Q: The target is a phosphate ABC transporter substrate-binding protein from Gammaproteobacteria.

Target sequence: MKNNTAKKLCKQATSFIALLVVSSVSSSYALSASDQYAIISFNPDLEPLSVSKAKKLYRGKTKKLQGNKIELSDWPEGAAVRKDFYQELLGKTVAQMNAHWASLSFSGKARPPKVVGNNAISVIEWLDDDKSRIGYVPLEEVPSNANVIYVVGSEK

Starting nanobody sequence: QVQLQESGGGLVQAGGSLRLSCAASGRTSRIDDYGWFRQAPGKEREFVAAVLGPGGSIYYADSVKGRFTISRDNAKNTVFLQMNSLKPEDTAVYYCAGIRVIKRGGENVEEHYWGKGTQVTVSS

Here is the predicted structure of the unmutated complex.
């Protein structure tokens, strides 16, 4: 008896467990499918980065882009976005990057990127407040008015 | 001017323990961030551990995680490194580092300090 009506969960009744299971699986699948990240700015004049320049940027080797001072952001240490971003861009663990940024900071060579929030909305709002700011977010979270200057990760 | 002075180094057998101390002294000895670094002969100086700010965010290099513990005593302007389960690979000169953050003209300015180092030798 499939007297459920709504197309999704409601009709769901008989293959229903399957429907719920499919929903669960789909949710898990959708979460794991996000593996591209965009380095973005709200400065429309920034040109796309080469892979070498993108790596130098997040190694703390870049003080200016196209003559303009820049300010980097990062995600909290426990965030999957941060782990995946550094692994894909630099082949480094979060611990290796923490050690790298600490070495630069204590020697006065660079400051660690600023942790500005724990979700894409907060990161994007911070970036939008100042054109000198650069950060990264999952590619599917990039707003239409942001300038994508590099994409990291495998395409799905 | 702040000075950092390490103590507690020495010779220890593998599997042993040492406790390093680093005291900040001078007219103004407030240090915001402390770090420990080390340098083995013929190698570049490498990060060991850090404690950042009075809130105390703590970071370790992978090679020492679980064996070393950084701590600070703010009343004494001192940072410590407890080193357990020492290995011959831990043999190095250990340096204390500090960052003092000062506001000038509405901007933060960082002062950076390093100690002279203390030798740690781990024999097999």
């Amino acid at each position: 008896m499939k007297n459920n009506t709504a197309k999704k969960l409601c009709k769901q009744a008989t293959s229903f467990i399957a429907l719920l299971v499919v929903s669960s699986v789909s949710s898990s699948y959708a979460l794991s499918a996000s593996d591209q990240y965009a380095i973005i700015s709200f400065n429309p004049d920034l040109e796309p980065l080469s892979v070498s320049k993108a790596k130098k940027l997040y190694r703390g080797k870049t003080k200016k882009l196209q003559g303009n001072k820049i300010e980097l952001s990062d995600w909290p240490e426990g965030a999957a976005v941060r782990k995946d971003f550094y692994q894909e861009l630099l082949g480094k663990t979060v611990a290796q990057m923490n050690a790298h940024w600490a070495s630069l900071s204590f020697s006065g060579k660079a400051r660690p990127p600023k942790v500005v929030g724990n979700n894409a909305i907060s990161v994007i709002e911070w970036l939008d407040d100042d054109k000198s700011r650069i950060g990264y977010v999952p590619l599917e979270e990039v707003p239409s008015n942001a300038n994508v200057i590099y994409v990291v990760g495998s395409e799905k | 001017q702040v000075q950092l002075q390490e103590s507690g180094g020495g010779l220890v057998q593998a599997g042993g323990s040492l406790r390093l101390s680093c005291a900040a002294s001078g007219r103004t000895s407030r240090i915001d961030d402390y770090g420990w670094f080390r340098q083995a002969p013929g190698k570049e100086r490498e990060f060991v551990a850090a404690v950042l700010g009075p809130g105390g965010s703590i970071y370790y290099a992978d090679s020492v995680k679980g064996r070393f513990t950084i701590s600070r005593d703010n009343a004494k302007n001192t940072v410590f490194l407890q080193m357990n389960s020492l290995k011959p690979e831990d043999t190095a000169v250990y340096y204390c580092a500090g960052i003092r953050v000062i506001k000038r003209g509405g901007e933060n300015v960082e002062e950076h300090y390093w100690g002279k180092g203390t030798q740690v030798t781990v024999s097999s």

A: Every structure and binding outcome here is a computed prediction, and nothing has been measured.

Q: Is the interaction with the target likely to be reinforced by the binder mutations Leu52Phe, Glu110Gln and His112Asn?

A: Yes, likely reinforced. In CDR2, Leu52 rests against only the target's Phe106, while the larger phenylalanine also reaches its Ala102, Ser105 and Pro112. In CDR3, position 110 trades a salt bridge with target Arg111 for a hydrogen bond to the backbone of target Ser105. Asn112 loses the histidine's hydrogen bonds to the target backbone at Ser105 and Phe106, and binder Glu107 gains a salt bridge with target Lys69. No single mutation can take the credit, and all three enter the parent sequence, on which further mutants are built.

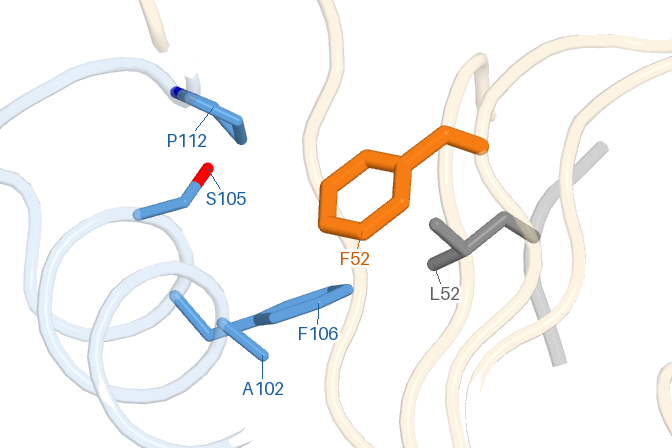
Leu52Phe, with the old side chain in gray, the new one in orange, and target Ala102, Ser105, Phe106 and Pro112 in blue. In every panel, a dashed line is a polar contact in that particular model; the text counts only contacts that most of the models share.

Q: Is the Ile99Val mutant predicted to bind the target more strongly?

A: No, it appears comparable. Ile99 in CDR3 lies against target Ser105 and Phe106, and valine, one carbon smaller, keeps only Phe106. A salt bridge between binder Lys65 and target Glu77 also goes, which suggests that neither lost contact is critical. The parent sequence keeps Ile99.

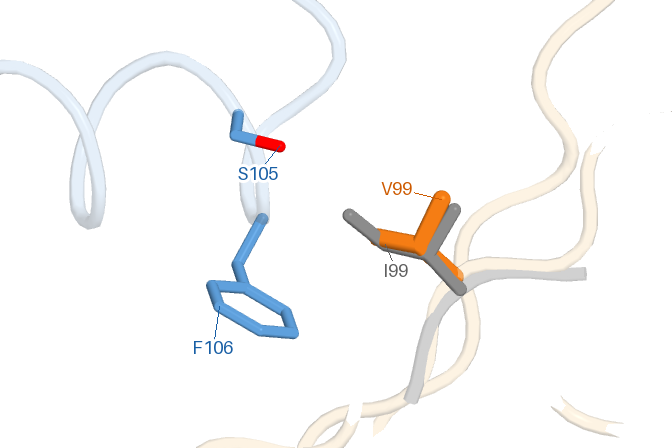
Ile99Val beside target Ser105 and Phe106.

Q: After Gly35Ser, Ile58Tyr, Ala97Val and Ile99Thr, is the binder expected to attach better than before?

A: No, it is expected to attach far less well. In the parent sequence, Ala97 and Ile99 sit against target Phe106, Gly35 grazes it, and Ile58 grazes target Glu77. The mutant cannot be placed reliably, so its contacts are unknown. Added bulk and polarity around the target's aromatic ring may be responsible, and none of these mutations is kept.

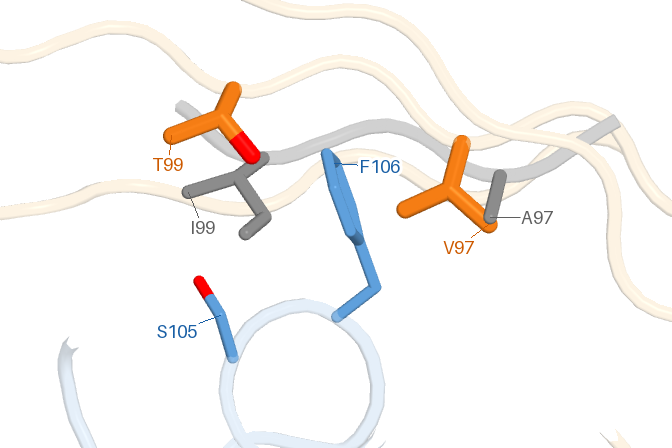
Ile99Thr and Ala97Val with target Ser105 and Phe106.

Q: Does Phe52Met help or hurt predicted binding?

A: Neither. Methionine keeps the contact with target Phe106 but gives up Ala102, Ser105 and Pro112. The binder also loses the salt bridges made by its Lys65 and Glu107, and a hydrogen bond from its Trp114 to the backbone of target Phe106. A flexible hydrophobic side chain seems to suffice here, so the phenylalanine's wider reach may not explain the earlier gain. Phe52 stays.

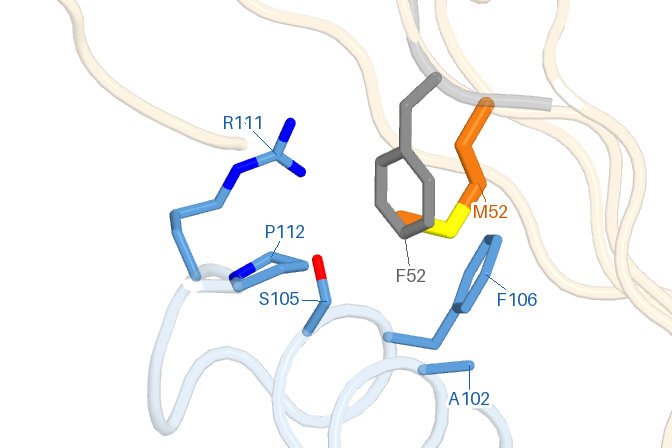
Phe52Met among target Ala102, Ser105, Phe106, Arg111 and Pro112.

Q: Is the interaction likely to be reinforced by Asn112Lys?

A: No, likely undermined. Asn112 only brushes the target stretch from Ser105 to Gly108, whereas lysine settles against Ser107 and Gly108. Meanwhile, binder Asp33 and Ala50 lose their packing against target Phe106, and binder Gln110 loses its hydrogen bond to target Ser105. The long side chain may gain its own contacts by nudging the binder away from more useful ones. Asn112 is retained.

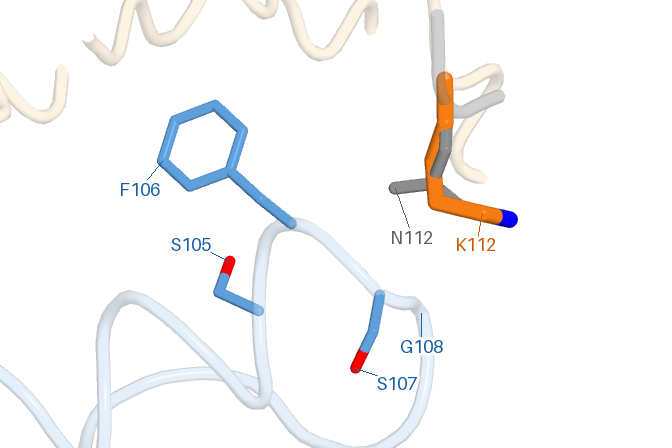
Asn112Lys next to target Ser105, Phe106, Ser107 and Gly108.

Q: Is the mutant with Ser29Tyr, Gly55Glu, Ser57Thr and Val101Ile predicted to bind more strongly?

A: Yes, it appears to bind more strongly. Position 29 in CDR1 and positions 55 and 57 in CDR2 make no consistent contact with the target before or after. Position 101 in CDR3 just skims target Arg111 with either side chain. These contacts do not explain the gain, and all four mutations join the parent sequence.

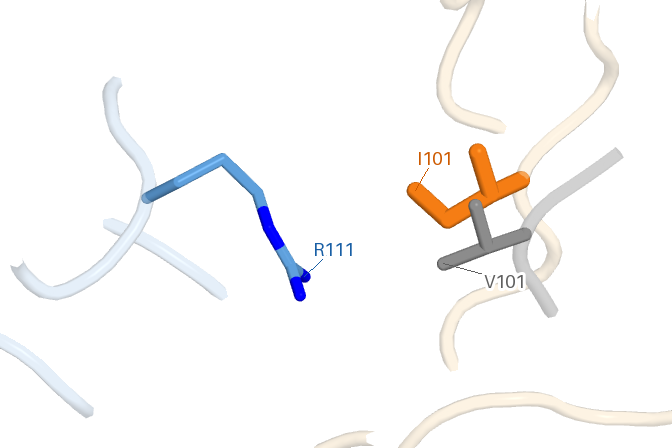
Val101Ile near target Arg111.

Q: After Asp33Asn, is the binder expected to attach better?

A: No, it is expected to attach far less well. Asp33 in CDR1 lies against target Phe106 and forms a salt bridge with target Arg111. Asparagine is almost the same size and keeps the packing, but it is neutral and the salt bridge disappears. This points to the negative charge as the important feature, and Asp33 stays.

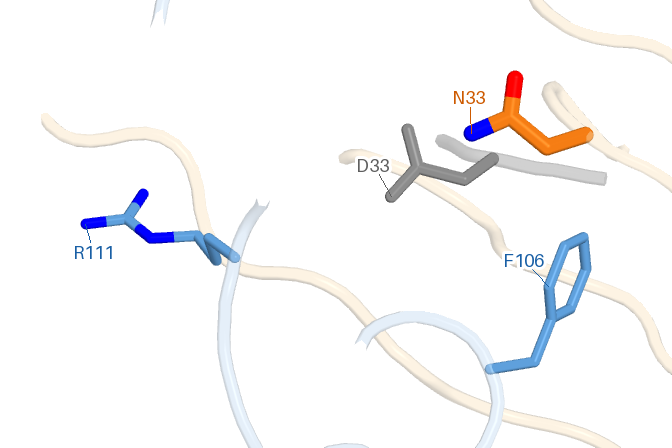
Asp33Asn with target Phe106 and Arg111.

Q: Do Gly35Arg, Tyr59Arg and Ile101Val together help or hurt?

A: They are predicted to hurt badly. In the parent sequence, Gly35 in CDR1 is at the edge of target Phe106, Tyr59 in CDR2 leans on target Asn98, and Ile101 skims target Arg111. No dependable binding arrangement emerges for the mutant. A long, charged arginine may not fit where glycine was, though losing the tyrosine could also matter. The parent sequence is unchanged.

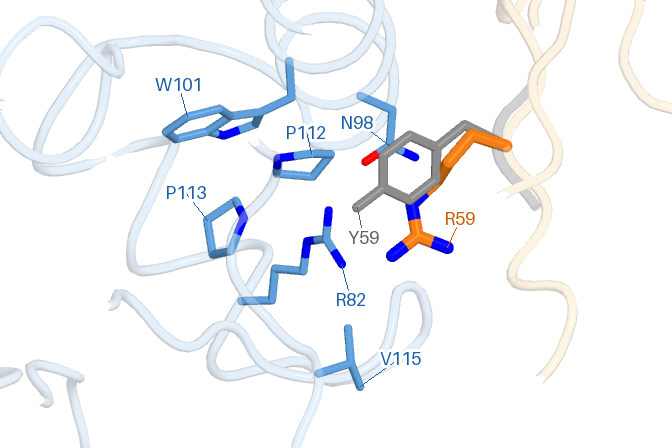
Tyr59Arg, with the mutant laid onto the parent's pose, near target Arg82, Asn98, Trp101 and Pro112.

Q: Is the interaction likely to be reinforced by Asp33Val, Tyr34Trp and Phe52Leu?

A: No, likely undermined severely. The mutant has no trustworthy position on the target, so only the old contacts offer clues. Valine cannot replace the salt bridge from Asp33 to target Arg111, and leucine removes a ring that spans target Ala102, Ser105, Phe106 and Pro112. Tyr34 has only a glancing contact with target Phe106. The lost charge is a plausible cause given Asp33Asn, but it is not isolated here. All three are dropped.

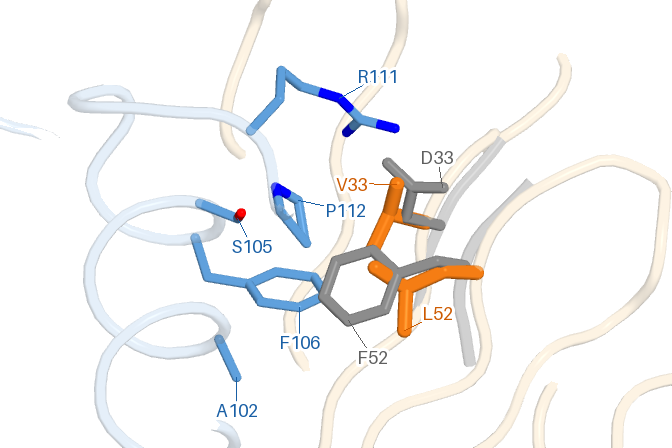
Phe52Leu and Asp33Val, with the mutant laid onto the parent's pose, beside target Ala102, Ser105, Phe106, Arg111 and Pro112.

Q: Is the mutant with Tyr34Ser, Gly35His, Ala97Pro and Gly98Ala predicted to bind more strongly?

A: No, it appears to bind much more weakly. All four original residues border target Phe106, with Ala97 in firm contact and the others at the margin. The mutant's placement is too uncertain to show what replaces them. Histidine may crowd the ring, and proline may distort the backbone at the base of CDR3. None is carried forward.

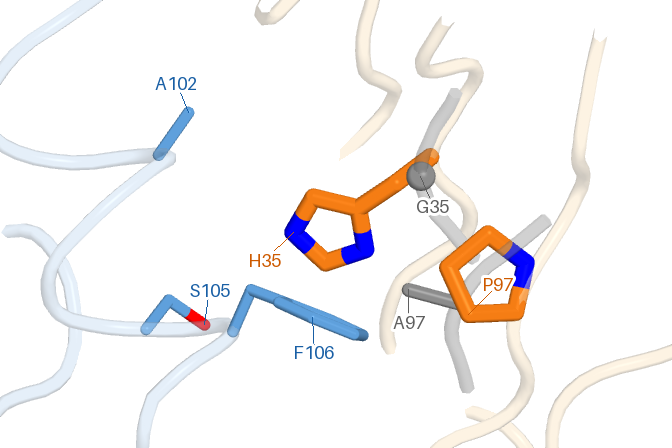
Gly35His and Ala97Pro with target Ala102, Ser105 and Phe106.

Q: After Tyr34Asn, Gly35Arg, Ile99Thr and Glu107Arg, is the binder expected to attach better?

A: No, its predicted attachment is far poorer. There is no reliable model of this complex. The first three mutations put polar or charged groups near target Phe106, while Glu107Arg reverses the charge that pairs with target Lys69. Any of these could contribute, and the parent sequence stays as it is.

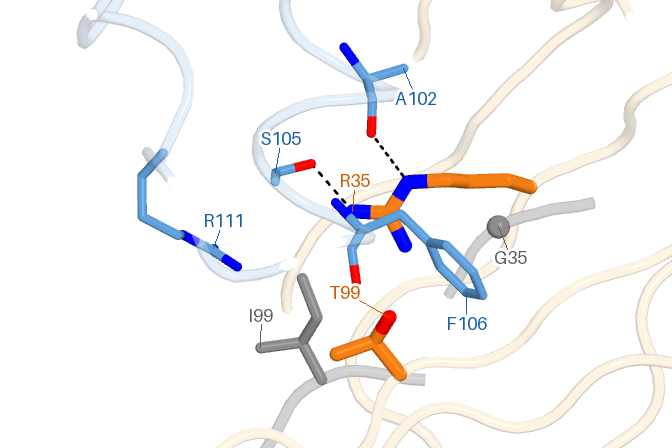
Gly35Arg and Ile99Thr with target Ala102, Ser105, Phe106 and Arg111.

Q: Do Gly35Pro, Tyr59Phe and Gly98Ser help or hurt?

A: They hurt predicted binding greatly. Both glycines lightly touch target Phe106 in the parent sequence, and Tyr59, which loses its hydroxyl here, rests on target Asn98. The mutant finds no convincing fit and is set aside. Every mutant replacing Gly35 so far fares much worse, which suggests there is little room there, although each carries other mutations too.

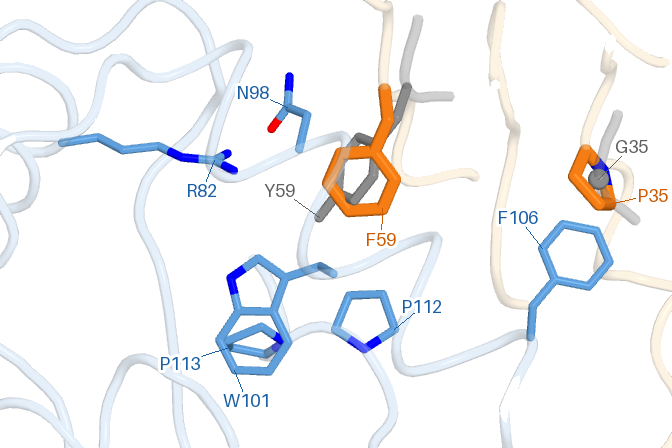
Tyr59Phe and Gly35Pro with target Arg82, Asn98, Trp101 and Phe106.

Q: Is the interaction likely to be reinforced by Tyr59Gly alone?

A: No, likely undermined. Tyrosine packs against target Asn98, while glycine hardly reaches that residue or target Glu77. Binder Phe47 picks up contact with Asn98, but the binder's Asp33 and Phe37 lose their packing against target Phe106 and Ser103, respectively. The hydrogen bond from binder Trp114 also goes. The large side chain seems to help seat the wider interface, and Tyr59 is kept.

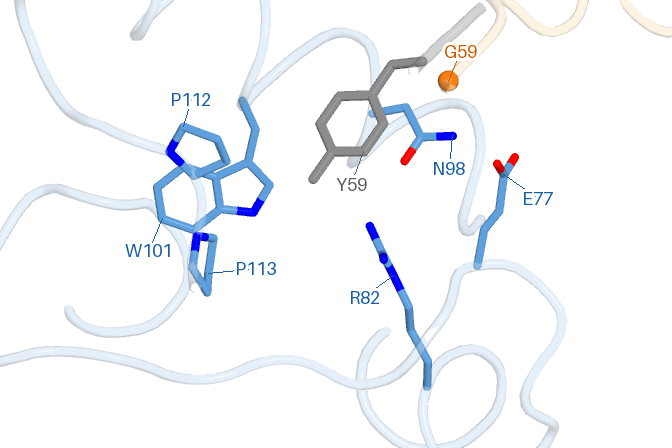
Tyr59Gly near target Glu77, Arg82, Asn98 and Trp101.

Q: Is the Asp32Asn mutant predicted to bind more strongly?

A: No, it appears comparable. Neither side chain at this CDR1 position makes lasting contact with the target. The contrast with Asp33Asn next door suggests that the charge matters where it has a partner across the interface. The parent sequence keeps Asp32.

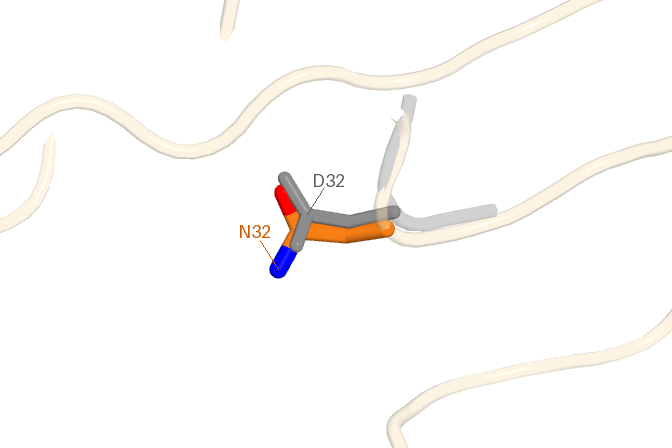
Asp32Asn, with no target residue close enough to be drawn.

Q: After Ala50Val, is the binder expected to attach better than before?

A: Yes, it is expected to attach better. Ala50 in CDR2 touches target Phe106, and valine holds that contact while also reaching target Ala102. Binder Phe47 gains contact with target Asn98. In exchange, the binder's Phe37 and Phe52 lose target Ser103 and Ala102, respectively, and its Trp114 loses the backbone hydrogen bond. The two extra methyl groups plausibly fill a small hydrophobic gap, outweighing those losses. Val50 joins the parent sequence.

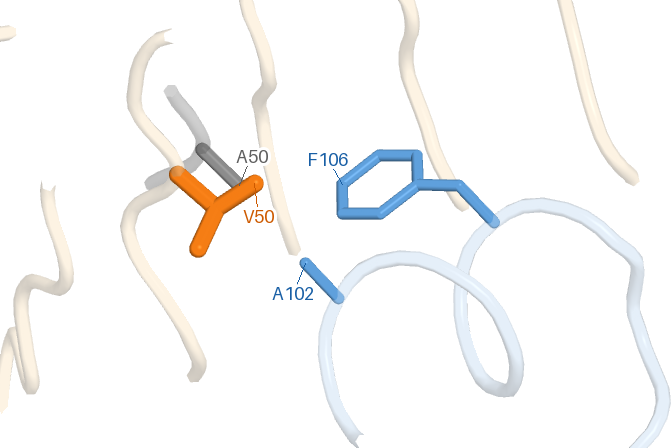
Ala50Val beside target Ala102 and Phe106.

Q: Which design comes out best overall?

A: It carries Ser29Tyr, Ala50Val, Leu52Phe, Gly55Glu, Ser57Thr, Val101Ile, Glu110Gln and His112Asn. It is predicted to bind far better than the starting nanobody, and its interface is modelled with confidence.

Final sequence: QVQLQESGGGLVQAGGSLRLSCAASGRTYRIDDYGWFRQAPGKEREFVAVVFGPEGTIYYADSVKGRFTISRDNAKNTVFLQMNSLKPEDTAVYYCAGIRIIKRGGENVQENYWGKGTQVTVSS

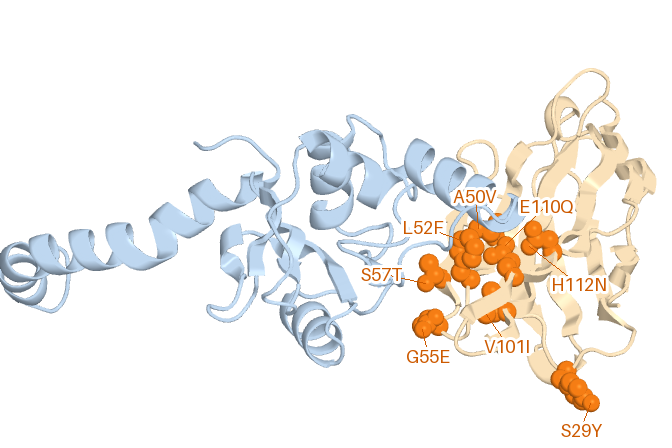
The whole final complex, with the target in pale blue, the binder in pale orange, and side chains that differ from the start as orange spheres.

Q: What does this target want from a binder?

A: The predictions favor a snug, mostly hydrophobic pocket around target Phe106, lined by the binder's Phe37, Val50, Phe52, Ala97, Ile99 and Trp114. Valine is preferred to alanine at 50, while methionine at 52 and valine at 99 are each tolerated. Beside the pocket, the binder's aromatic Phe47 and Tyr59 cover the target helix around Asn98.

They also favor a negative charge at binder position 33, facing target Arg111. The best design has further salt bridges from its Glu55, Lys65 and Glu107 to target Lys114, Glu77 and Lys69, respectively, though the first is never tested alone and the other two seem dispensable. Its Gln110 hydrogen bonds to the backbone of target Ser105.

The changes to avoid in the binder are neutralizing Asp33, cutting Tyr59 down to glycine and placing lysine at 112. The predictions also favor keeping Gly35, Ala97 and Gly98 small, probably to leave room for target Phe106, although that evidence comes only from combined mutations.